User: The target is D,D-heptose 1,7-bisphosphate phosphatase from the DPANN group.

Target sequence: MNKAVFLDRDGTINVDTGYLHKKKDFELIPGVIEALAELSKTDFKIIIITSQSGIGRGYFTEEDYYNLTEYMLSLMREKGIKIDGMYFCPHHPEKAVGKYKIVCDCRKPKIGMIECAAAEHDIDLSQSYVIGDKTADIEMGRRAGCKSILVKTGKAGEDDEFDIAPYYVGKTLKEAIEKILIENG

Starting minibinder sequence: MKRYFIFAVPVGDKLRRVSGEREEGRVSLTYRSPRTGELVRAEFPEEDFEEEIRRVARELRRR

Co-folded model of the target and the binder:
């Protein structure tokens, strides 16, 4: 079985601008490239788990998401970073429209995206990490049986949706990855 | 109740998309074959979920 690092995108990898969907607005948080390049030298699967309710709310499209994601992947590949999987949830049970207005398994803190990733990549969740800037990310990690690391970028846990007890708190994704590398070294 | 999910398999700079639905012990996956370009729908029982997700992801990684 493999080990994974599950990453939130907005507020953890890139600056969170709210409903980010355009390449011109995409900005990596300082230190992210270096940290992910180091993580890419290990056997950890690197998997992005992202909430994209802006799609369901009609603010932008799935194609906007794919175009931005392909741009991000091209920047990362140039730096030797491998991303093994991408999962997103466009749904919202109340504020979305059309087919996206549903109660789903994939809206954080539900673990449906992690369950799909674990199936795809043969992942041992007990040896795996979830890193995010929101309390829903940390609660999702707890429910999945992962070690949850809160970062103080983005919302910095101040969204206050859930009472959380993170395994570790880092200032940035770089600090969180350094912790992971040290304790798995 | 019906549970909808989406994932994507990175191949170079591109993403190959899968749409999924789970309901009453059944799962269906819809994706575009990278070999033929045709829309594929795979339906299977829930107990086959892990095997079928891996099979589809492997198919999507092929050149």
């Amino acid at each position: 079985m493999n080990k994974a690092v599950f990453l939130d995108r907005d507020g953890t990898i890139n600056v969170d601008t709210g409903y980010l969907h355009k390449k011109k607005d995409f900005e990596l948080i300082p230190g992210v490239i270096e940290a992910l390049a180091e993580l890419s030298k290990t056997d950890f699967k690197i998997i992005i788990i992202t909430s994209q309710s802006g799609i369901g709310r009609g603010y932008f499209t799935e194609e906007d998401y794919y175009n931005l994601t392909e741009y991000m992947l091209s920047l990362m590949r140039e730096k030797g970073i491998k991303i093994d999987g991408m999962y997103f949830c466009p749904h919202h049970p109340e504020k979305a429209v059309g087919k996206y207005k549903i109660v789903c398994d994939c809206r954080k803190p539900k673990i449906g995206m992690i369950e799909c990733a674990a199936a795809e990549h043969d992942i041992d969740l007990s040896q795996s990490y979830v890193i995010g800037d929101k309390t829903a990310d940390i609660e999702m990690g707890r429910r999945a049986g992962c070690k949850s690391i809160l970062v103080k970028t983005g919302k910095a846990g101040e969204d206050d949706e859930f009472d959380i007890a993170p395994y570790y708190v880092g200032k940035t994704l770089k600090e969180a990855i350094e912790k992971i590398l040290i304790e798995n070294g | 109740m019906k549970r909808y999910f989406i994932f994507a398999v990175p191949v170079g700079d591109k993403l190959r998309r899968v749409s999924g639905e789970r309901e009453e012990g059944r799962v269906s996956l819809t994706y575009r074959s990278p070999r033929t370009g045709e829309l594929v729908r795979a339906e299977f029982p829930e107990e086959d979920f892990e095997e079928e997700i891996r099979r589809v992801a492997r198919e999507l990684r092929r050149r």

All structures and binding effects here are computed, not measured, and reflect how a structure prediction model rates the interface.

What does Tyr4His do in the binder's first strand, where tyrosine rests against the target's Ile102?

Reply: The modelled interaction is about the same, so the parent stays. Histidine also touches Ile102, suggesting that a smaller ring suffices.

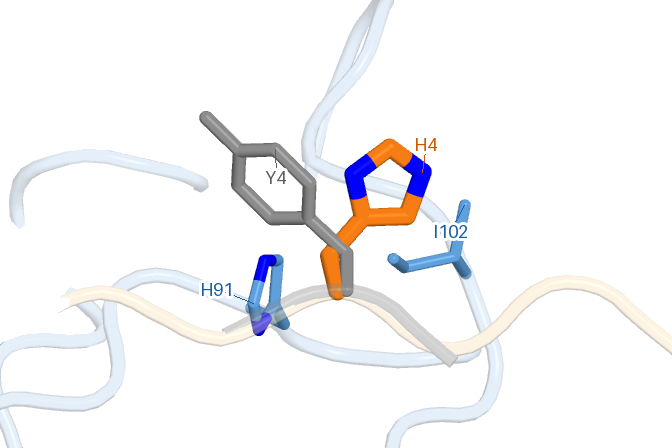
Tyr4His near target His91 and Ile102, with the old side chain gray, the new one orange and target residues blue. Here and below, any dashes link polar atoms that lie close in one sampled model; a bond that most other predictions lack is treated as absent in the text.

User: Binder Arg54, in the helix, hydrogen-bonds to the backbone of target Ala119 and lies against Glu120. What about Arg54His?

Reply: It ties with the parent and is not kept. Histidine bonds to the target's Glu120 backbone instead, perhaps compensating for the lost contacts.

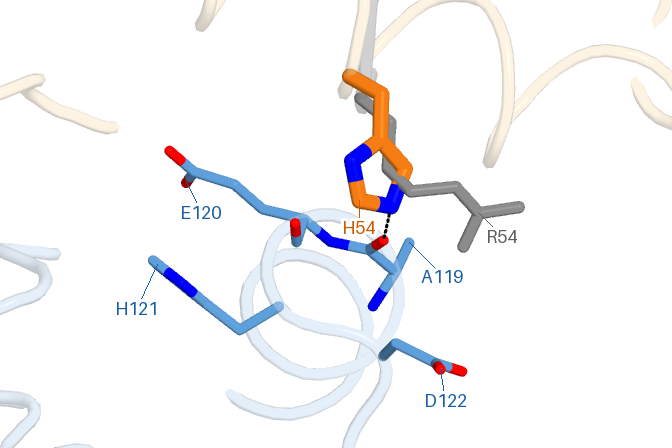
Arg54His beside target Ala119, Glu120, His121 and Asp122.

User: Ala8Val changes a first-strand residue whose backbone pairs with that of target Met86. How does it fare?

Reply: The score hardly moves, and alanine stays. Valine touches target Met86 and Phe88 but loses the backbone hydrogen bond, while contacts elsewhere shift. Gains and losses may cancel.

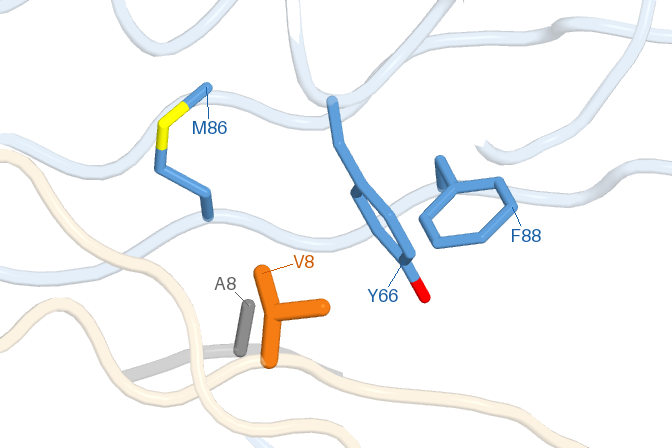
Ala8Val with target Tyr66, Met86 and Phe88.

User: Consider Pro10Asn, Arg17Met and Ile53Leu together. First-strand Pro10 touches target Asp84 and Gly85, second-strand Arg17 pairs with target Glu63 and touches Tyr66, and helical Ile53 meets target Ala119 and Glu120.

Reply: This variant is inferior by the score and is dropped. It has no reliable predicted placement, so contacts cannot explain why. Methionine cannot form arginine's salt bridge, but any of the edits could be responsible.

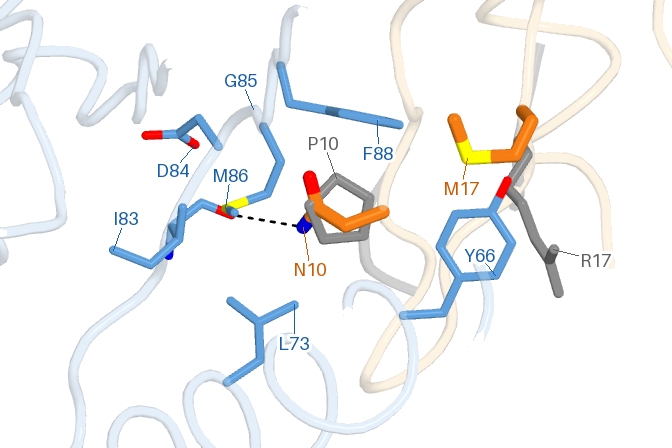
Pro10Asn and Arg17Met near target Tyr66, Asp84, Gly85 and Met86.

User: In the binder's helix, Phe49 sits against target Cys116 and Ala119. What follows from Phe49Leu?

Reply: The modelled interaction gets weaker, so phenylalanine remains. The binder's position becomes uncertain, although a plausible inference is that the broad ring covers these small target residues better than leucine does.

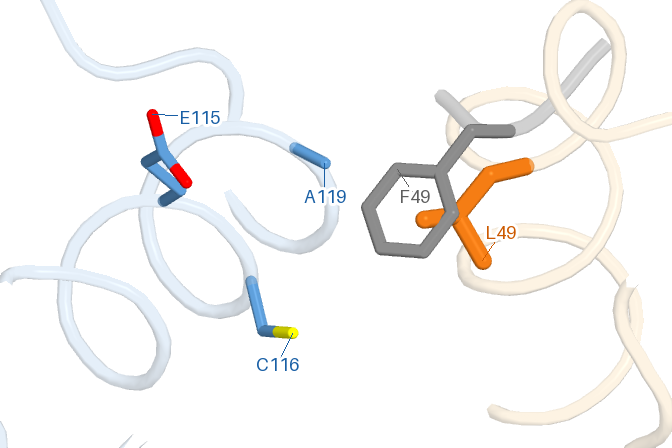
Phe49Leu facing target Glu115, Cys116 and Ala119.

User: What about Tyr4Phe, back at the contact with target Ile102?

Reply: The score is essentially level, leaving the parent in place. Phenylalanine retains that contact, so tyrosine's hydroxyl appears dispensable.

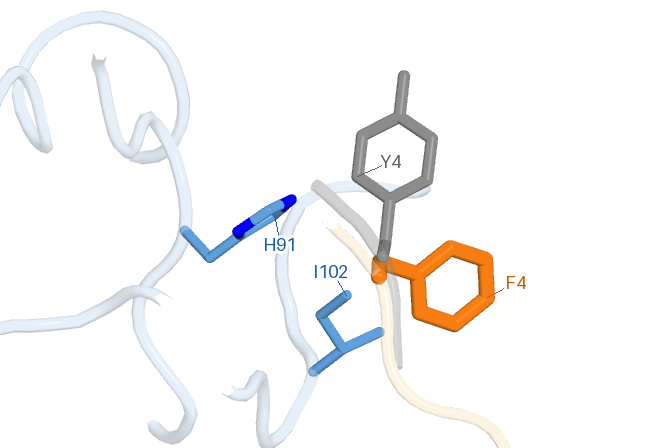
Tyr4Phe beside target His91 and Ile102.

User: And Ala8Leu, where alanine offers only its backbone bond to target Met86?

Reply: There is no clear change in the modelled interaction, and the edit is left out. Leucine keeps the bond and reaches target Tyr65, Tyr66, Met86 and Phe88. However, binder Leu15 loses touch with Tyr66 and Met86, so one leucine may simply take over the other's hydrophobic surface.

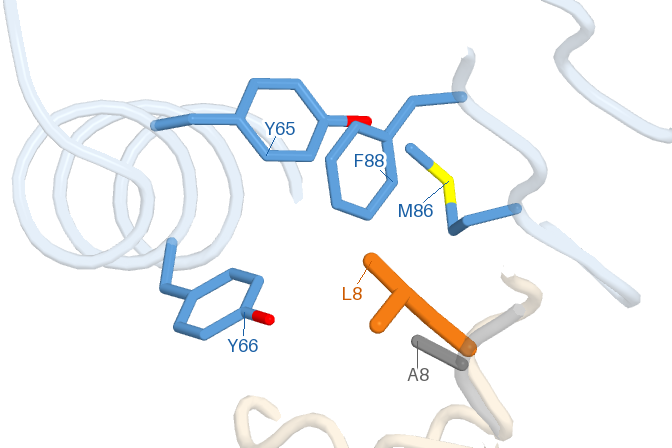
Ala8Leu among target Tyr65, Tyr66, Met86 and Phe88.

User: How do Arg3Lys, Phe7Gln and Arg54Leu fare together? On the binder's first strand, Arg3 forms a salt bridge with target Asp105, and Phe7 touches target Tyr87. Binder Arg54 meets target Ala119 and Glu120.

Reply: By the score they are inferior, and the parent stands. No dependable arrangement is predicted. Shortening a charged side chain, removing a ring or losing a hydrogen-bond donor could each matter.

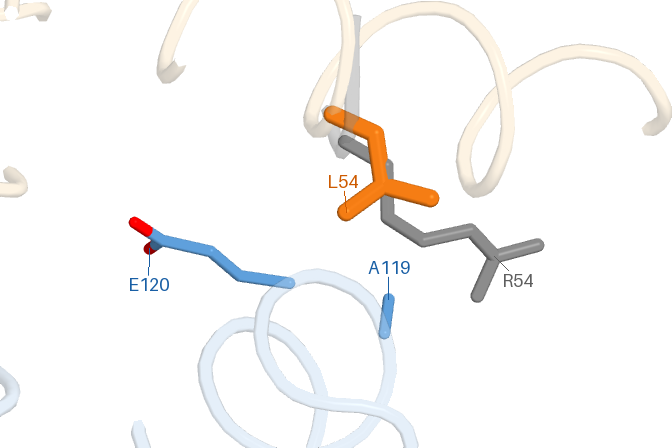
Arg54Leu next to target Ala119 and Glu120.

User: What about Ile6Leu, Ala8Gln and Glu50Ala? First-strand Ile6 touches target Phe88 and Pro90, binder Ala8 bonds to target Met86, and helical Glu50 touches target Ala119.

Reply: The modelled interaction gets stronger, and this variant becomes the parent. Leu6 and Ala50 keep the same partners, while Gln8 exchanges the backbone bond for contact with target Tyr66 and Phe88. Glutamine may fit those rings well, or removing Glu50 may ease repulsion near target Glu120, but no edit can be credited alone.

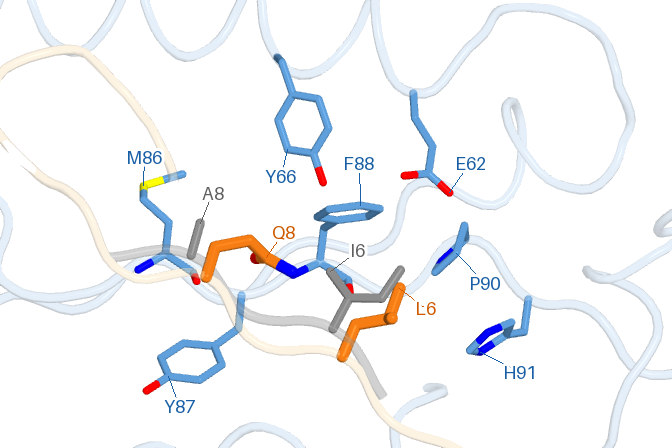
Ile6Leu and Ala8Gln near target Tyr66, Met86, Phe88 and Pro90.

User: Take Met1Leu, Phe7Tyr and Leu15Tyr. Met1, at the binder's tip, touches target Val103, and binder Phe7 now meets target Tyr87 and Cys116. Second-strand Leu15 sits among target Tyr66, Thr69, Leu73 and Met86.

Reply: The combination is far inferior by the score and is discarded. Its contacts cannot be predicted with confidence. Tyrosine may crowd leucine's niche or bury a hydroxyl unfavorably at position 7, though the effects are not separated.

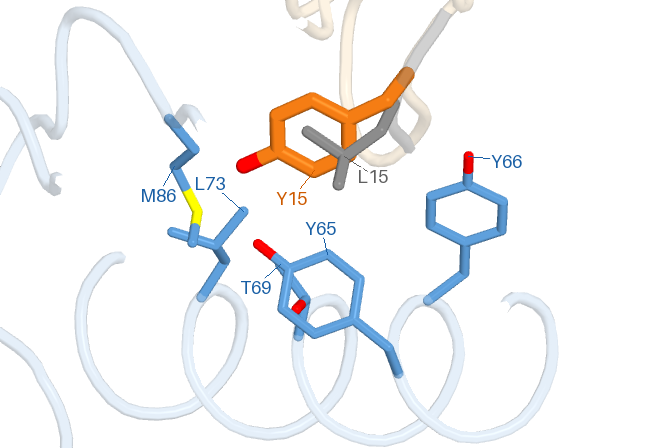
Leu15Tyr among target Tyr65, Tyr66, Thr69, Leu73 and Met86.

User: What happens with Tyr4Pro, Leu6Val and Gln8His? In the parent, Tyr4 touches target Ile102, Leu6 touches target Phe88 and Pro90, and Gln8 touches target Tyr66 and Phe88.

Reply: Together they weaken the modelled interaction, so the parent is unchanged. Pro4 adds target His91, and His8 restores the backbone bond to target Met86. Meanwhile Val6 no longer reaches target Pro90, and binder Leu15 loses target Tyr66. The lost packing may outweigh the gains.

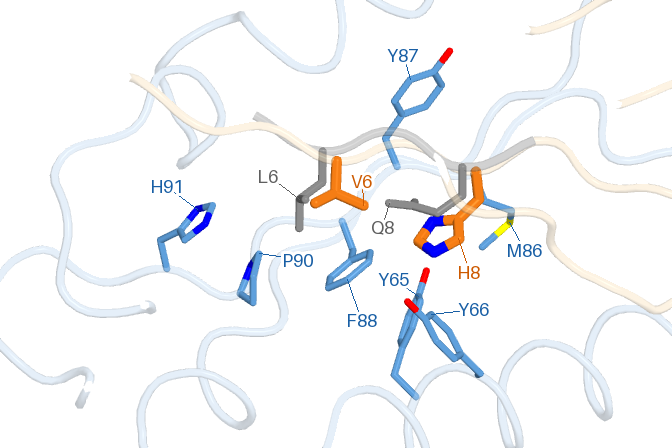
Gln8His and Leu6Val near target Tyr66, Met86, Phe88 and Pro90.

User: Arg61, late in the binder's helix, forms a salt bridge with target Glu120. What does Arg61Tyr do?

Reply: It is inferior by the score, so arginine stays. Tyrosine hydrogen-bonds to target Glu120 and the Asp84 backbone, but these bonds apparently do not replace the attraction between opposite charges.

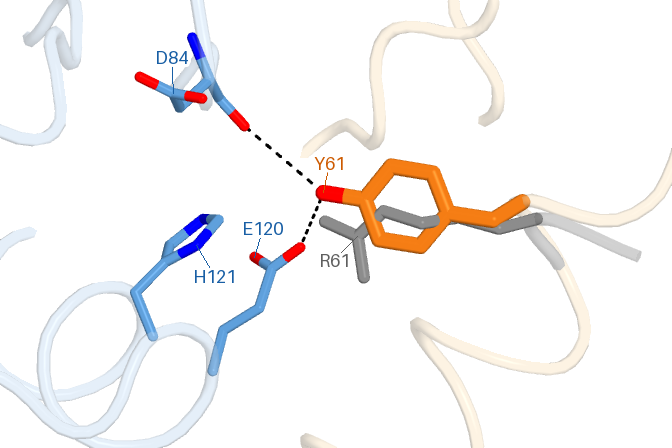
Arg61Tyr with target Asp84, Glu120 and His121.

User: How about Tyr4Pro alone, replacing the ring that touches target Ile102?

Reply: The modelled interaction gets much stronger, making this the new parent. Proline touches target His91 as well as Ile102, while binder Phe7 gains target Glu120 and binder Leu15 gains target Glu70. Since histidine and phenylalanine make little difference here, proline's restricted backbone may be what helps, settling the strand against the target's loops. The earlier combination therefore probably suffers from Leu6Val, Gln8His or both.

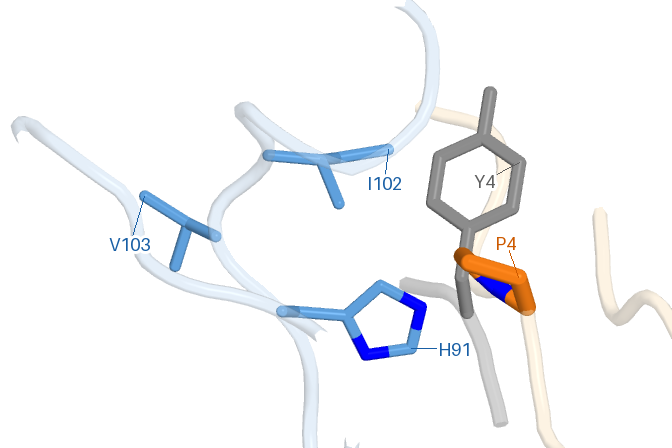
Tyr4Pro beside target His91, Ile102 and Val103.

User: What does Pro10Gln do, where proline lies against target Asp84 and Gly85?

Reply: This variant is superior by the score and is carried forward. Glutamine touches target Leu73 and hydrogen-bonds to the backbone of Ile83 and Gly85, which proline's side chain cannot do. Binder Pro4 and Gln8 gain bonds to the target backbone at Asp105 and Phe88, though they lose contact with His91 and Tyr66, respectively. Better hydrogen bonding along the strand is a likely explanation.

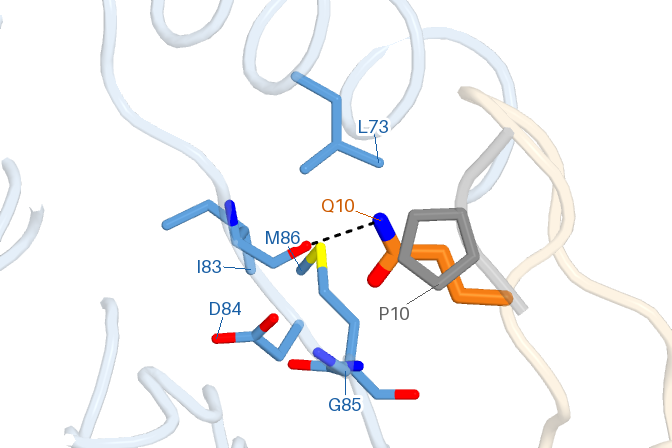
Pro10Gln with target Leu73, Ile83, Asp84, Gly85 and Met86.

User: And Val40Lys, in the binder's fourth strand, where valine has no consistent contact with the target?

Reply: The two are about even by the score, and valine is retained. Lysine finds no lasting partner either, probably because this position lies away from the interface.

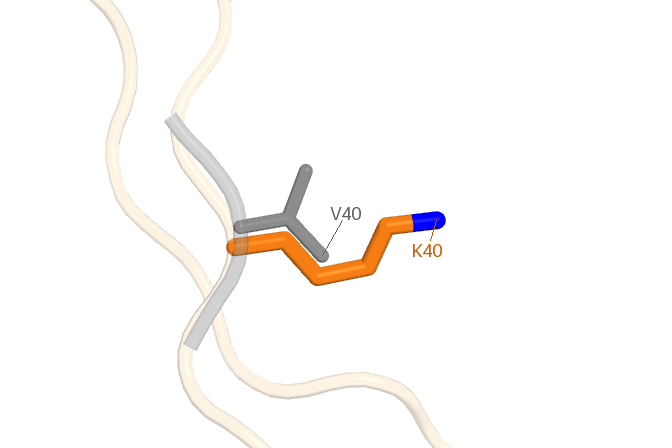
Val40Lys, with no target residue close enough to draw.

User: Which design is best overall, and what does this target want from a binder?

Reply: The best carries Tyr4Pro, Ile6Leu, Ala8Gln, Pro10Gln and Glu50Ala. It is far superior to the start by the score, and its interface is confidently predicted.

Final sequence: MKRPFLFQVQVGDKLRRVSGEREEGRVSLTYRSPRTGELVRAEFPEEDFAEEIRRVARELRRR

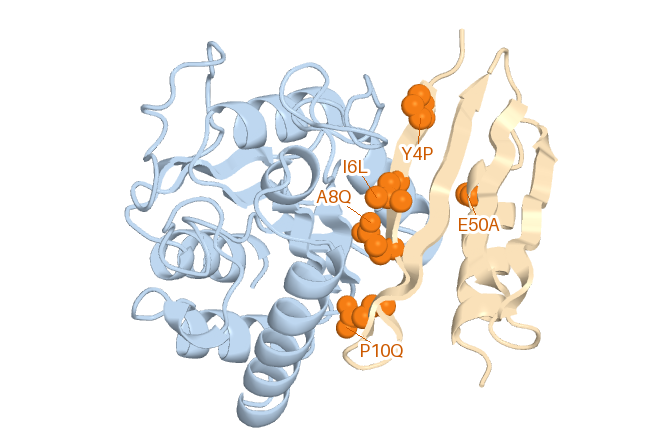
The final complex, with the target pale blue, the binder pale orange and side chains that differ from the start as orange spheres.

The predictions favor a first strand that combines packing with hydrogen bonds to the target backbone. The clearest preferences are proline at binder position 4, beside target Ile102 and Asp105, and glutamine at 10, reaching target Ile83 and Gly85. Between them, binder Phe5, Leu6 and Phe7 cover target Cys106, Pro90, Tyr87 and Cys116, and Gln8 bonds to target Phe88. Leu6, Gln8 and Ala50 are supported only as a group.

On either side, the predictions favor hydrophobic contacts: an aromatic ring at binder position 49 over target Cys116 and Ala119 and, less certainly, leucine at 15 against target Tyr66, Thr69 and Met86. They also favor a positive charge at 61 facing target Glu120. Other modelled salt bridges, not tested individually, include binder Arg3, Asp13, Lys14 and Arg17 with target Asp105, Arg77, Glu70 and Glu62, respectively.

The predictions argue against leucine at binder position 49 and tyrosine at 61. Tyrosines at 7 and 15, and valine at 6 with histidine at 8, are suspect only from combined edits. Extra hydrophobic bulk at 8 brings no predicted benefit by itself, so a new contact is best weighed against what its neighbors lose.